Mutating a nanobody against a head-tail joining protein

The target is the head-tail joining protein of Caldimonas tepidiphila: MLDAAAMVDRLYRRLGTPATHMSAASGIETAVHVILDMGGGDASIAGLMQGDSPSLKLPAAAVTAGVRKGDTFQIGATTWRAREAGQPLRDGAELLVSLAKD

The starting nanobody, numbered sequentially and not by an antibody scheme, is: DVQLVESGGGSVQAGGSLRLSCAASGRTFSIDLMAWFRQAPGKEREFVVAILTFDGYTSYADSVKGRFTISVDNAKDTVYLQMNSLKPEDTAVYYCAALVLDSSGNLRFDYWGLGTQVTVSS

Predicted starting complex, target first:
């Protein structure tokens, strides 16, 4: 898959929601586009598993230093906090971030 | 649902050209990425080219760059693959695919055509 980062970036700009990432370590803010998954719409016993909590995905290239625990994402009026470091997906083209409401 | 139908395959001699079409039907007005894949006998399916329908951005596999050109006609919901300077190694079944965003936020190639055979003779 050539140039997957550029294709992914363009898809997120088209399909995603504008957000602001803030590094907890540096305070630097970066405009990004994310796909937010609220998680809790599925009433299953697996809801006690990690897949039940809110999460978002974004292009890894949008945040070259990665996402660390404690970083925040401002999406509309809501601020979300990364619960853990961002996890790479799609051969590293995307990051998955587990969230808590800040 | 989206349905994808490929056409335009056939047999040509090396150095020849073919033009493949992929027509999308059903609920297709929101397809944002269309791609061509190919699979030769005994080999794994490989990526050939993709196009973003909304801005025309394209990405080609190195093996086809400069020889193949993808285009889209949004009015007809059809993607074309112009294949020039064909080589025997281009022999494969060519599949059209569409990328969708599922309800869990994953980008997946969930819609595939049945494929069209391209055979390139020496």
């Amino acid at each position: 898959m050539l140039d997957a980062a550029a294709m992914v970036d363009r898809l997120y700009r088209r399909l995603g929601t504008p957000a602001t990432h803030m590094s907890a370590a540096s305070g630097i803010e970066t405009a990004v586009h994310v796909i937010l998954d609220m998680g809790g719409g599925d009433a299953s016993i697996a809801g006690l598993m990690q897949g039940d909590s809110p999460s978002l995905k974004l292009p890894a290239a949008a945040v070259t230093a990665g996402v660390r625990k404690g970083d925040t994402f401002q999406i509309g009026a809501t601020t979300w906090r990364a619960r853990e470091a961002g996890q790479p997906l799609r051969d590293g083209a995307e990051l998955l971030v587990s969230l808590a409401k800040d | 649902d989206v349905q994808l139908v490929e056409s335009g395959g056939g047999s040509v001699q090396a150095g020849g050209s073919l033009r493949l079409s992929c027509a999308a039907s059903g609920r297709t007005f929101s397809i944002d990425l269309m791609a061509w894949f190919r699979q030769a006998p005994g080999k794994e399916r490989e990526f050939v080219v993709a196009i973003l329908t909304f801005d025309g951005y394209t990405s080609y596999a190195d093996s086809v760059k400069g020889r193949f050109t993808i285009s889209v006609d949004n009015a007809k919901d059809t993607v074309y693959l112009q294949m020039n300077s064909l080589k025997p190694e281009d022999t494969a079944v060519y599949y059209c695919a569409a990328l969708v965003l599922d309800s869990s936020g994953n980008l997946r190639f969930d819609y595939w055509g049945l494929g069209t055979q391209v055979t390139v003779s020496s």

Nothing here is measured: every structure and every effect on binding comes from a prediction model.

Mutant 1. The binder changes from D to P at position 32 in CDR1 and from Y to G at 57 in CDR2. D32 forms a salt bridge with target R14, while Y57 hydrogen-bonds to target D3 and lies against A6, M7 and R10. The way I read the prediction, the pair is a gain for binding, and it becomes the current lead. P32 meets target L11 and L15, and binder T58 gains a backbone hydrogen bond with target L2. Binder Y60 and K65 replace F47 against target M1. Proline plausibly suits the leucines, and losing the ring may let the target's N-terminus settle closer.

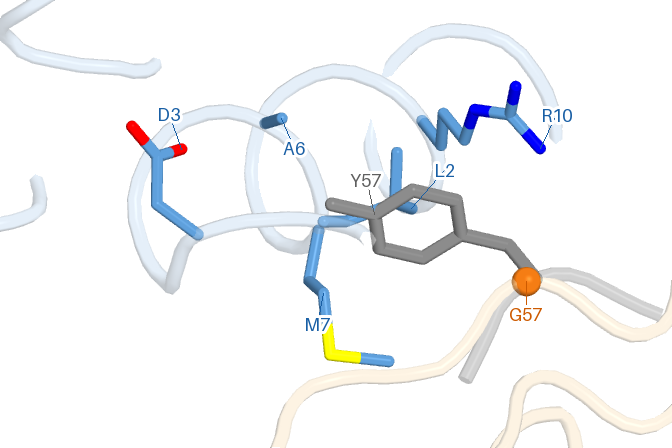
Y to G at position 57 near target L2, D3, A6, M7 and R10, with the old side chain gray, the new one orange and target residues blue. Dashes in these pictures mark polar contacts in a single prediction; the text counts only contacts that most of the models share.

Mutant 2. Next come L to Q at position 52 and G to Y at 57, both in CDR2. L52 rests on target M7, R10 and L11, while G57 only grazes L2 and M7. The predicted effect on binding: strongly unfavorable, so the lead stays. The model finds no reliable placement. A polar amide may suit this greasy patch poorly, or the restored ring may crowd the N-terminus.

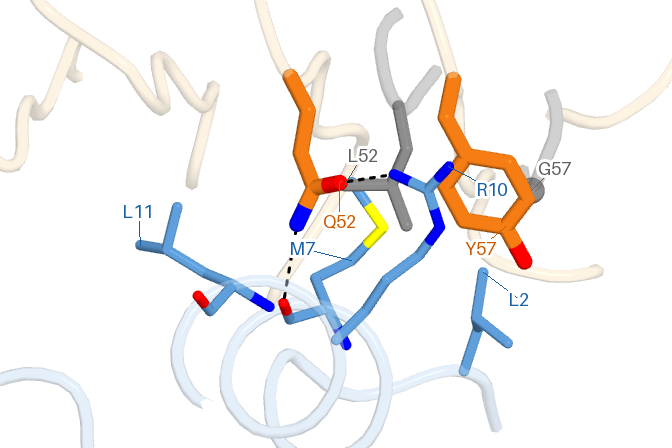
L to Q at 52 and G to Y at 57, with target L2, M7, R10 and L11.

Mutant 3. In CDR3, S goes to H at position 104 and D to G at 110. S104 skims target D37 and K57, and D110 has no lasting contact. Predicted affinity stands above that of the current lead, so both mutations are carried forward. H104 touches just as lightly, G110 stays clear of the target, and binder A50 loses target M7. These contacts do not explain the gain.

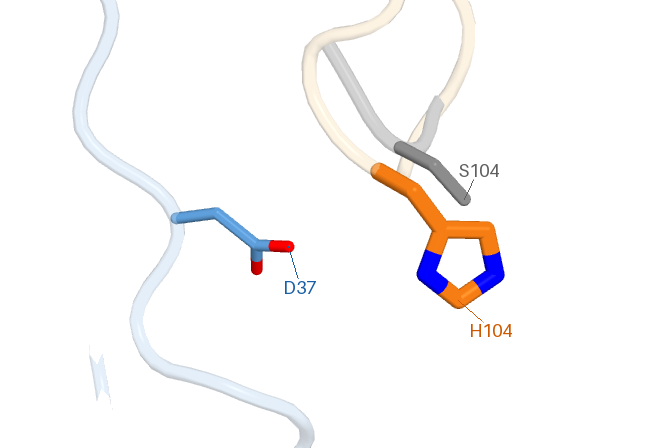
S to H at 104, beside target D37.

Mutant 4. Here L goes to I at position 52, which touches target M7, R10 and L11, and G to R at 57, which brushes L2, M7 and R10. In this binder, the pair sharply reduces predicted binding and is dropped. No dependable complex emerges. Isoleucine's branch may fit badly, or the arginine may be crowded and repelled by target R10.

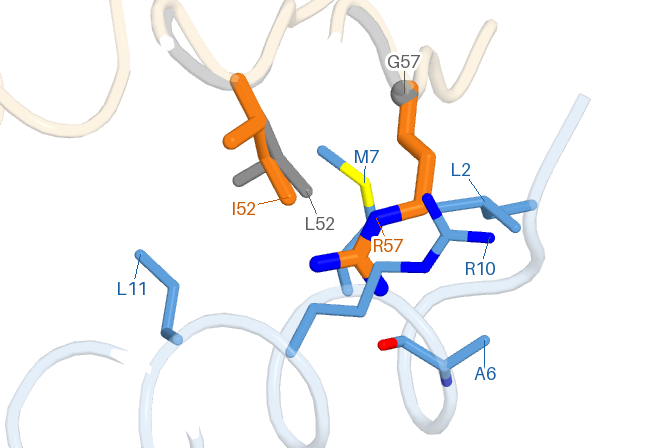
L to I at 52 and G to R at 57, overlaid on the lead's pose with target L2, A6, M7, R10 and L11.

Mutant 5. The CDR3 mutations are G to D at position 105 and L to T at 107. G105 grazes target I35 and K57; L107 contacts target L11 and makes a backbone hydrogen bond to R90. As I see it, this is a large predicted loss, and the lead is kept. The binder's position becomes uncertain, perhaps because both new side chains bring polar atoms near hydrophobic surface.

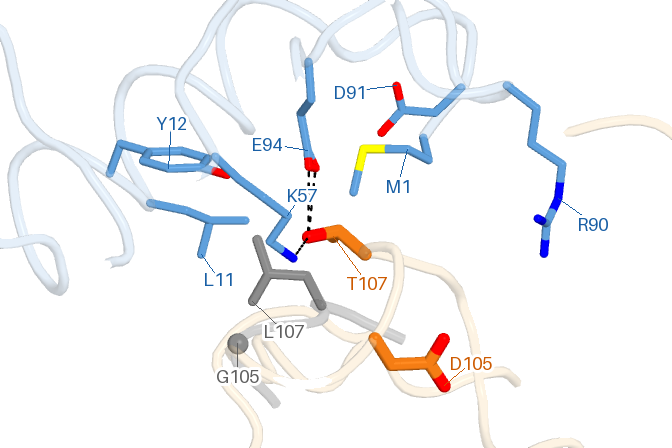
G to D at 105 and L to T at 107, with target L11, Y12, K57, R90 and E94.

Mutant 6. N goes to D at position 106, which hydrogen-bonds to target K57, and L to A at 107, the neighbor of target L11 and R90. The modelled effect on binding: very unfavorable, and neither is retained. The model cannot settle on a complex. Aspartate could in principle pair with K57, so lost hydrophobic bulk at 107 is the easier explanation, though it is not tested alone.

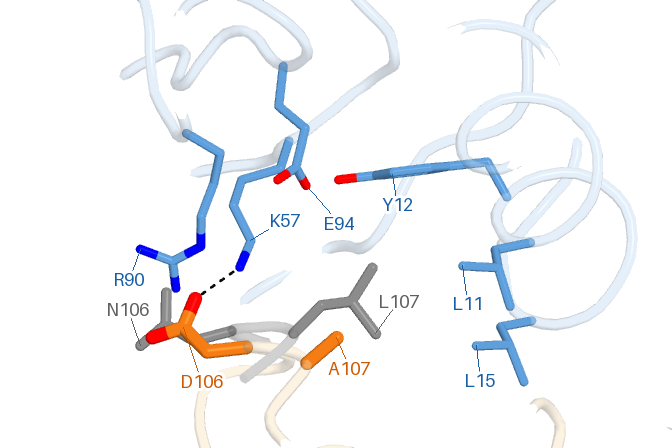
N to D at 106 and L to A at 107, with target L11, Y12, L15, K57, R90 and E94.

Mutant 7. P goes to Y at position 32, against target L11 and L15, and N to P at 106, the partner of target K57. Expected affinity falls far below that of the current lead, which remains. Y32 trades L11 for R14, and P106 touches target L89 instead of K57. Binder D102 gains a backbone hydrogen bond to K57, but that apparently cannot offset the lost contacts or proline's constraint on CDR3.

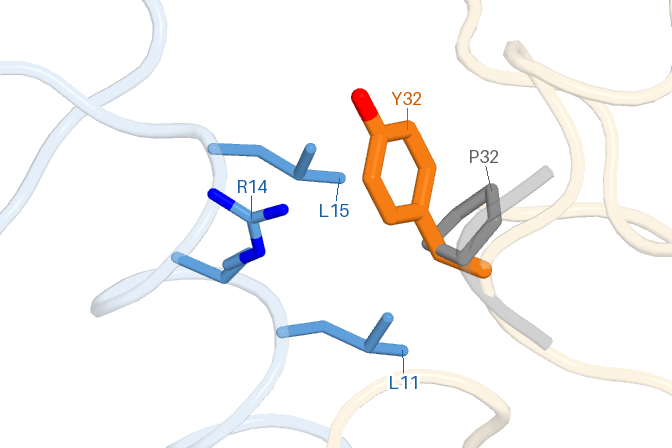
P to Y at 32, with target L11, R14 and L15.

Mutant 8. G goes to S at position 57, lightly touching target L2, M7 and R10, and H returns to S at 104, near target D37 and K57. In this binder, the pair reduces predicted binding and is set aside. S57 hydrogen-bonds to target R10, but binder S59 loses its bond to the target L2 backbone and binder L33 loses target L11. Even a small side chain at 57 may disturb the fit, although the reversion could also contribute.

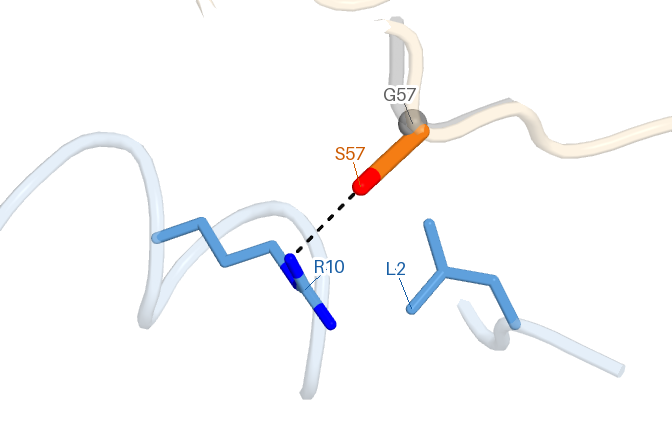
G to S at 57, with target L2 and R10.

Mutant 9. F goes to D at position 54 in CDR2 and N to W at 106. F54 lies against target R10 and R14, and N106 hydrogen-bonds to target K57. I read the prediction as a heavy loss for binding, leaving the lead unchanged. D54 forms a salt bridge with R14 but leaves R10, while W106 touches K57 and L89 without the hydrogen bond. An exposed charge pair may be poor compensation for a ring spanning the arginines.

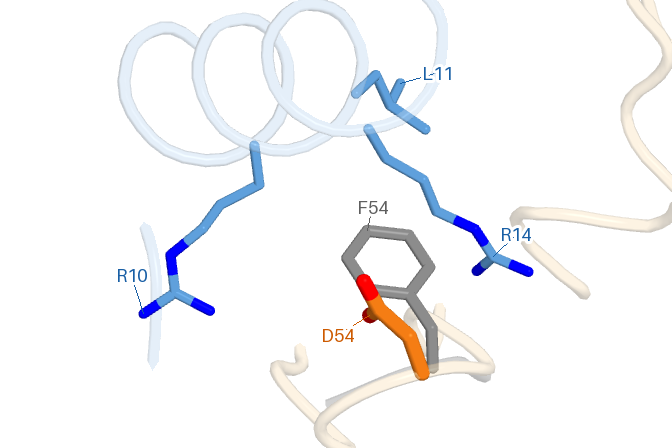
F to D at 54, with target R10, L11 and R14.

Mutant 10. F goes to L at position 54, the ring against target R10 and R14, and D to E at 55, which forms a salt bridge with R10. The computed effect on binding: strongly unfavorable, so the pair is discarded. E55 keeps the salt bridge, whereas L54 reaches only R14. This suggests that the flat ring matters beyond its hydrophobicity, though the longer acid may also carry a cost.

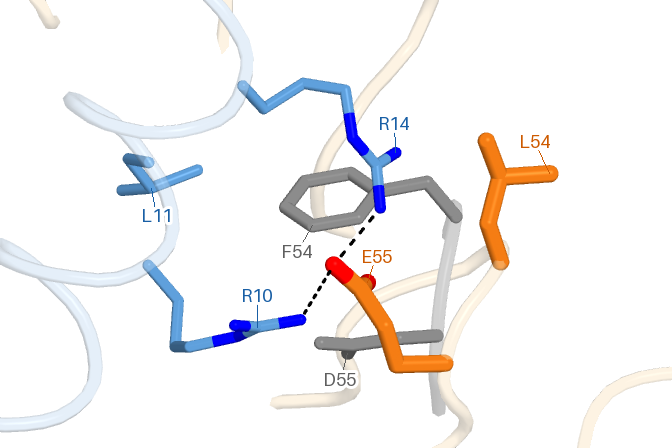
F to L at 54 and D to E at 55, with target R10, L11 and R14.

Mutant 11. P goes to I at position 32, beside target L11 and L15, and D to T at 55, the charge partner of target R10. Predicted affinity stands far below that of the current lead, which is retained. No trustworthy binding mode appears. Threonine cannot make the salt bridge, and isoleucine may not hold CDR1 in the shape that proline does.

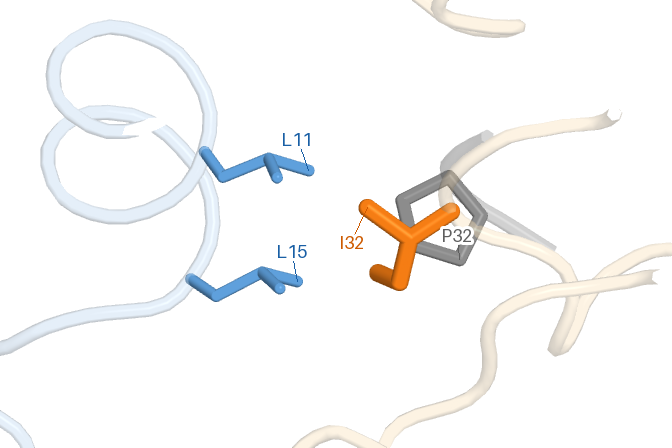
P to I at 32, superimposed on the lead's pose with target L11 and L15.

Mutant 12. H goes to K at position 104, which skims target D37 and K57, and G to V at 105, which skims I35 and K57. Together they reduce predicted binding and are not kept. K104 remains peripheral, while V105 contacts I35 and D37 and makes a backbone hydrogen bond to K57. Added contacts do not explain a loss; valine may strain the loop, or the new lysine may be unwelcome near target K57.

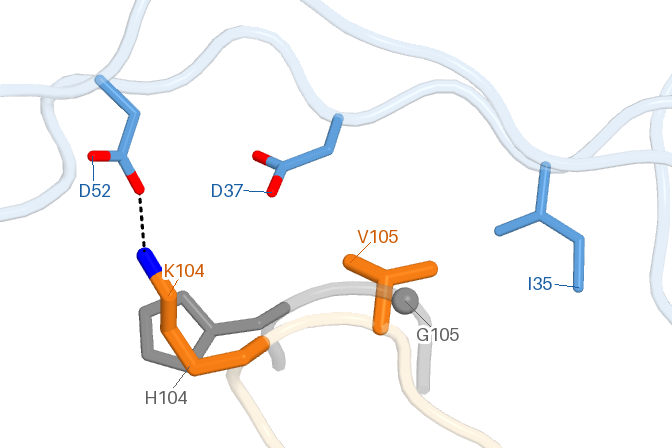
H to K at 104 and G to V at 105, with target I35, D37 and D52.

Mutant 13. P goes to K at position 32, against target L11 and L15, and L to I at 52, against target M7, R10 and L11. To my eye, the prediction is a severe loss for binding, and the lead holds. The model cannot place the binder with confidence. Lysine brings charge to the leucines and near target R14. I52 also appears in mutant 4, which makes it suspect, but never alone.

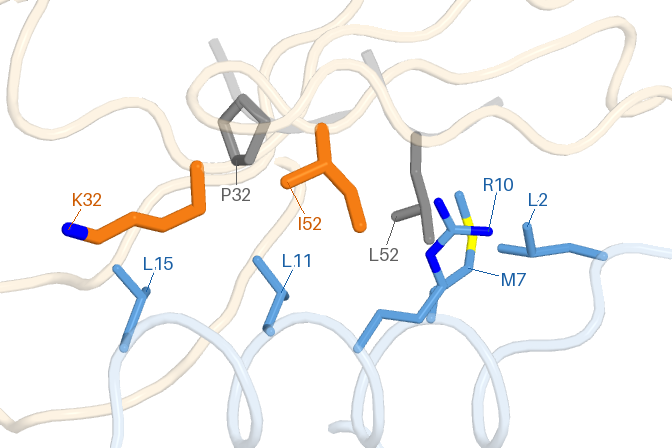
P to K at 32 and L to I at 52, with target L2, M7, R10, L11 and L15.

Mutant 14. F goes to E at position 54 and S to W at 59 in CDR2. F54 covers target R10 and R14; S59 touches target M7 and hydrogen-bonds to the L2 backbone. The predicted effect on binding: very unfavorable, so neither is adopted. E54 pairs with R14 but leaves R10, echoing mutant 9. W59 spreads over target L2, A6, M7 and R10, while binder L52 loses M7, suggesting that tryptophan displaces a useful contact.

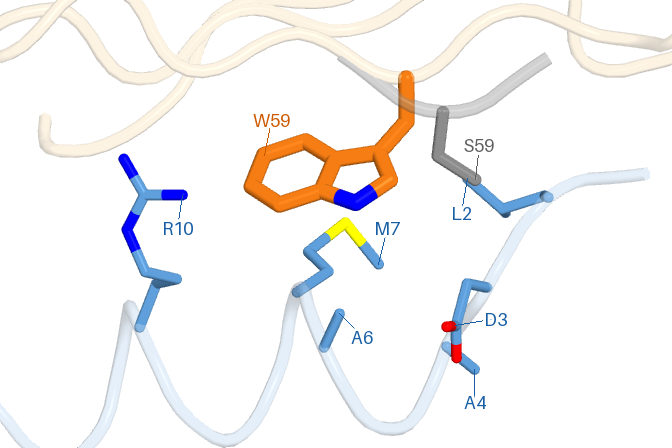
S to W at 59, with target L2, D3, A4, A6, M7 and R10.

Mutant 15. F goes to Y at position 54, against target R10 and R14, and L to I at 107, which touches target L11 and bonds through its backbone to R90. Modelled affinity lies far below that of the current lead, which stays. With no credible complex, contacts offer no explanation. Both changes are conservative, so at least one site may demand a precise shape.

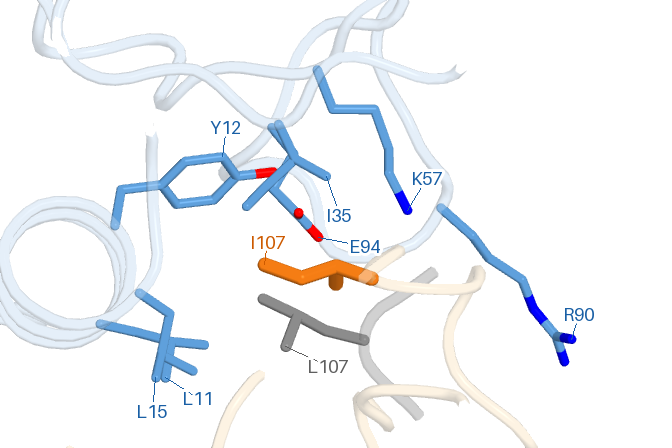
L to I at 107, with target L11, Y12, L15, I35, K57, R90 and E94.

Mutant 16. S goes to L at position 59 and G to A at 105. S59 touches target M7 and hydrogen-bonds to the L2 backbone, and G105 grazes target I35 and K57. In this binder, the pair boosts predicted binding and becomes the current lead. L59 nestles against target D3, A4 and M7, and A105 meets I35 with a backbone hydrogen bond to K57. Binder L33 and A50 also gain target M7. Modest added hydrophobic bulk seems to outweigh the lost hydrogen bonds from 59 and from binder L107 to target R90.

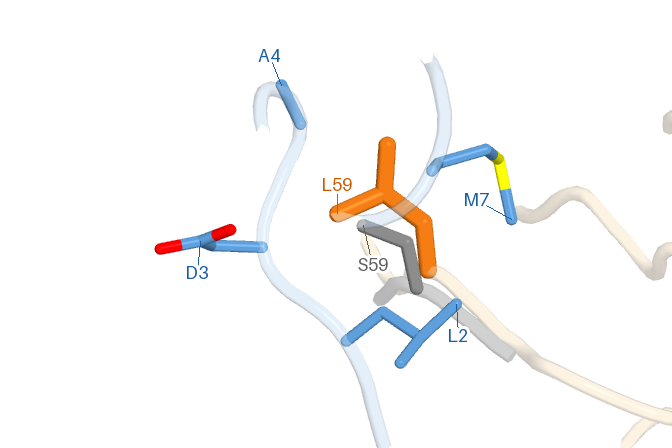
S to L at 59, with target L2, D3, A4 and M7.

Mutant 17. L goes to G at position 59, against target D3, A4 and M7, and A to V at 105, against target I35 and K57. As I read it, this is a large predicted loss for binding, and the lead is unchanged. G59 only brushes M1, L2 and M7, and V105 touches I35 and D37 without the K57 bond. Binder L33 loses target M7, and L107 loses target Y12. Glycine probably leaves a gap, while valine may be too bulky, consistent with mutant 12.

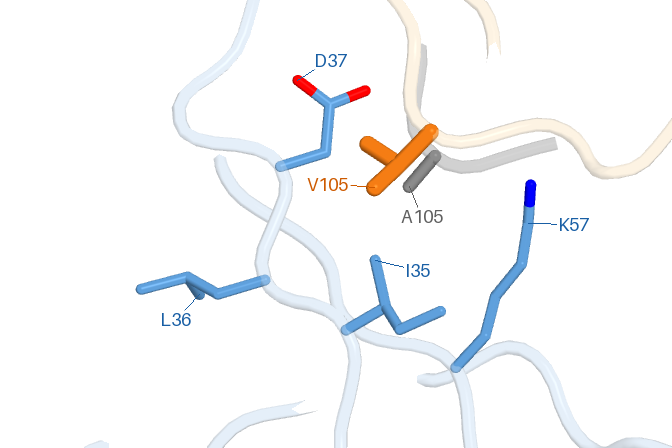
A to V at 105, with target I35, L36, D37 and K57.

The best design is mutant 16, carrying P32, G57, L59, H104, A105 and G110. It is predicted to bind far better than the starting nanobody, with a confidently modelled interface.

Its sequence is: DVQLVESGGGSVQAGGSLRLSCAASGRTFSIPLMAWFRQAPGKEREFVVAILTFDGGTLYADSVKGRFTISVDNAKDTVYLQMNSLKPEDTAVYYCAALVLDSHANLRFGYWGLGTQVTVSS

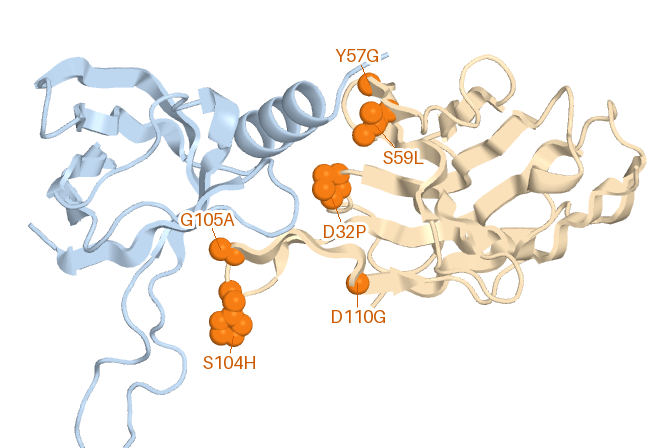
The final complex, with the target pale blue, the binder pale orange and side chains that differ from the start as orange spheres.

What does this target want? Mutations come in pairs, so each preference is an inference. The predictions favor close-fitting nonpolar side chains on the target's helical M7, L11, Y12 and L15, supplied by binder P32, L33, A50, L52, L59, L99 and L107. For target R10 and R14, they favor a phenylalanine ring at 54, with aspartate at 55 pairing with R10. Glycine at 57 appears to leave room for the target's N-terminus, held by binder T58, Y60 and K65. On the target's strands, binder L101 and a small alanine at 105 cover I35, while N106 and the backbone at 104 and 105 hydrogen-bond to K57.

The predictions argue against polar or beta-branched replacements at 52 and 107, any tested substitute for P32, F54, D55 or N106, a side chain at 57, tryptophan or glycine at 59, and valine or aspartate at 105. They favor a snug fit over an extra salt bridge bought at its expense.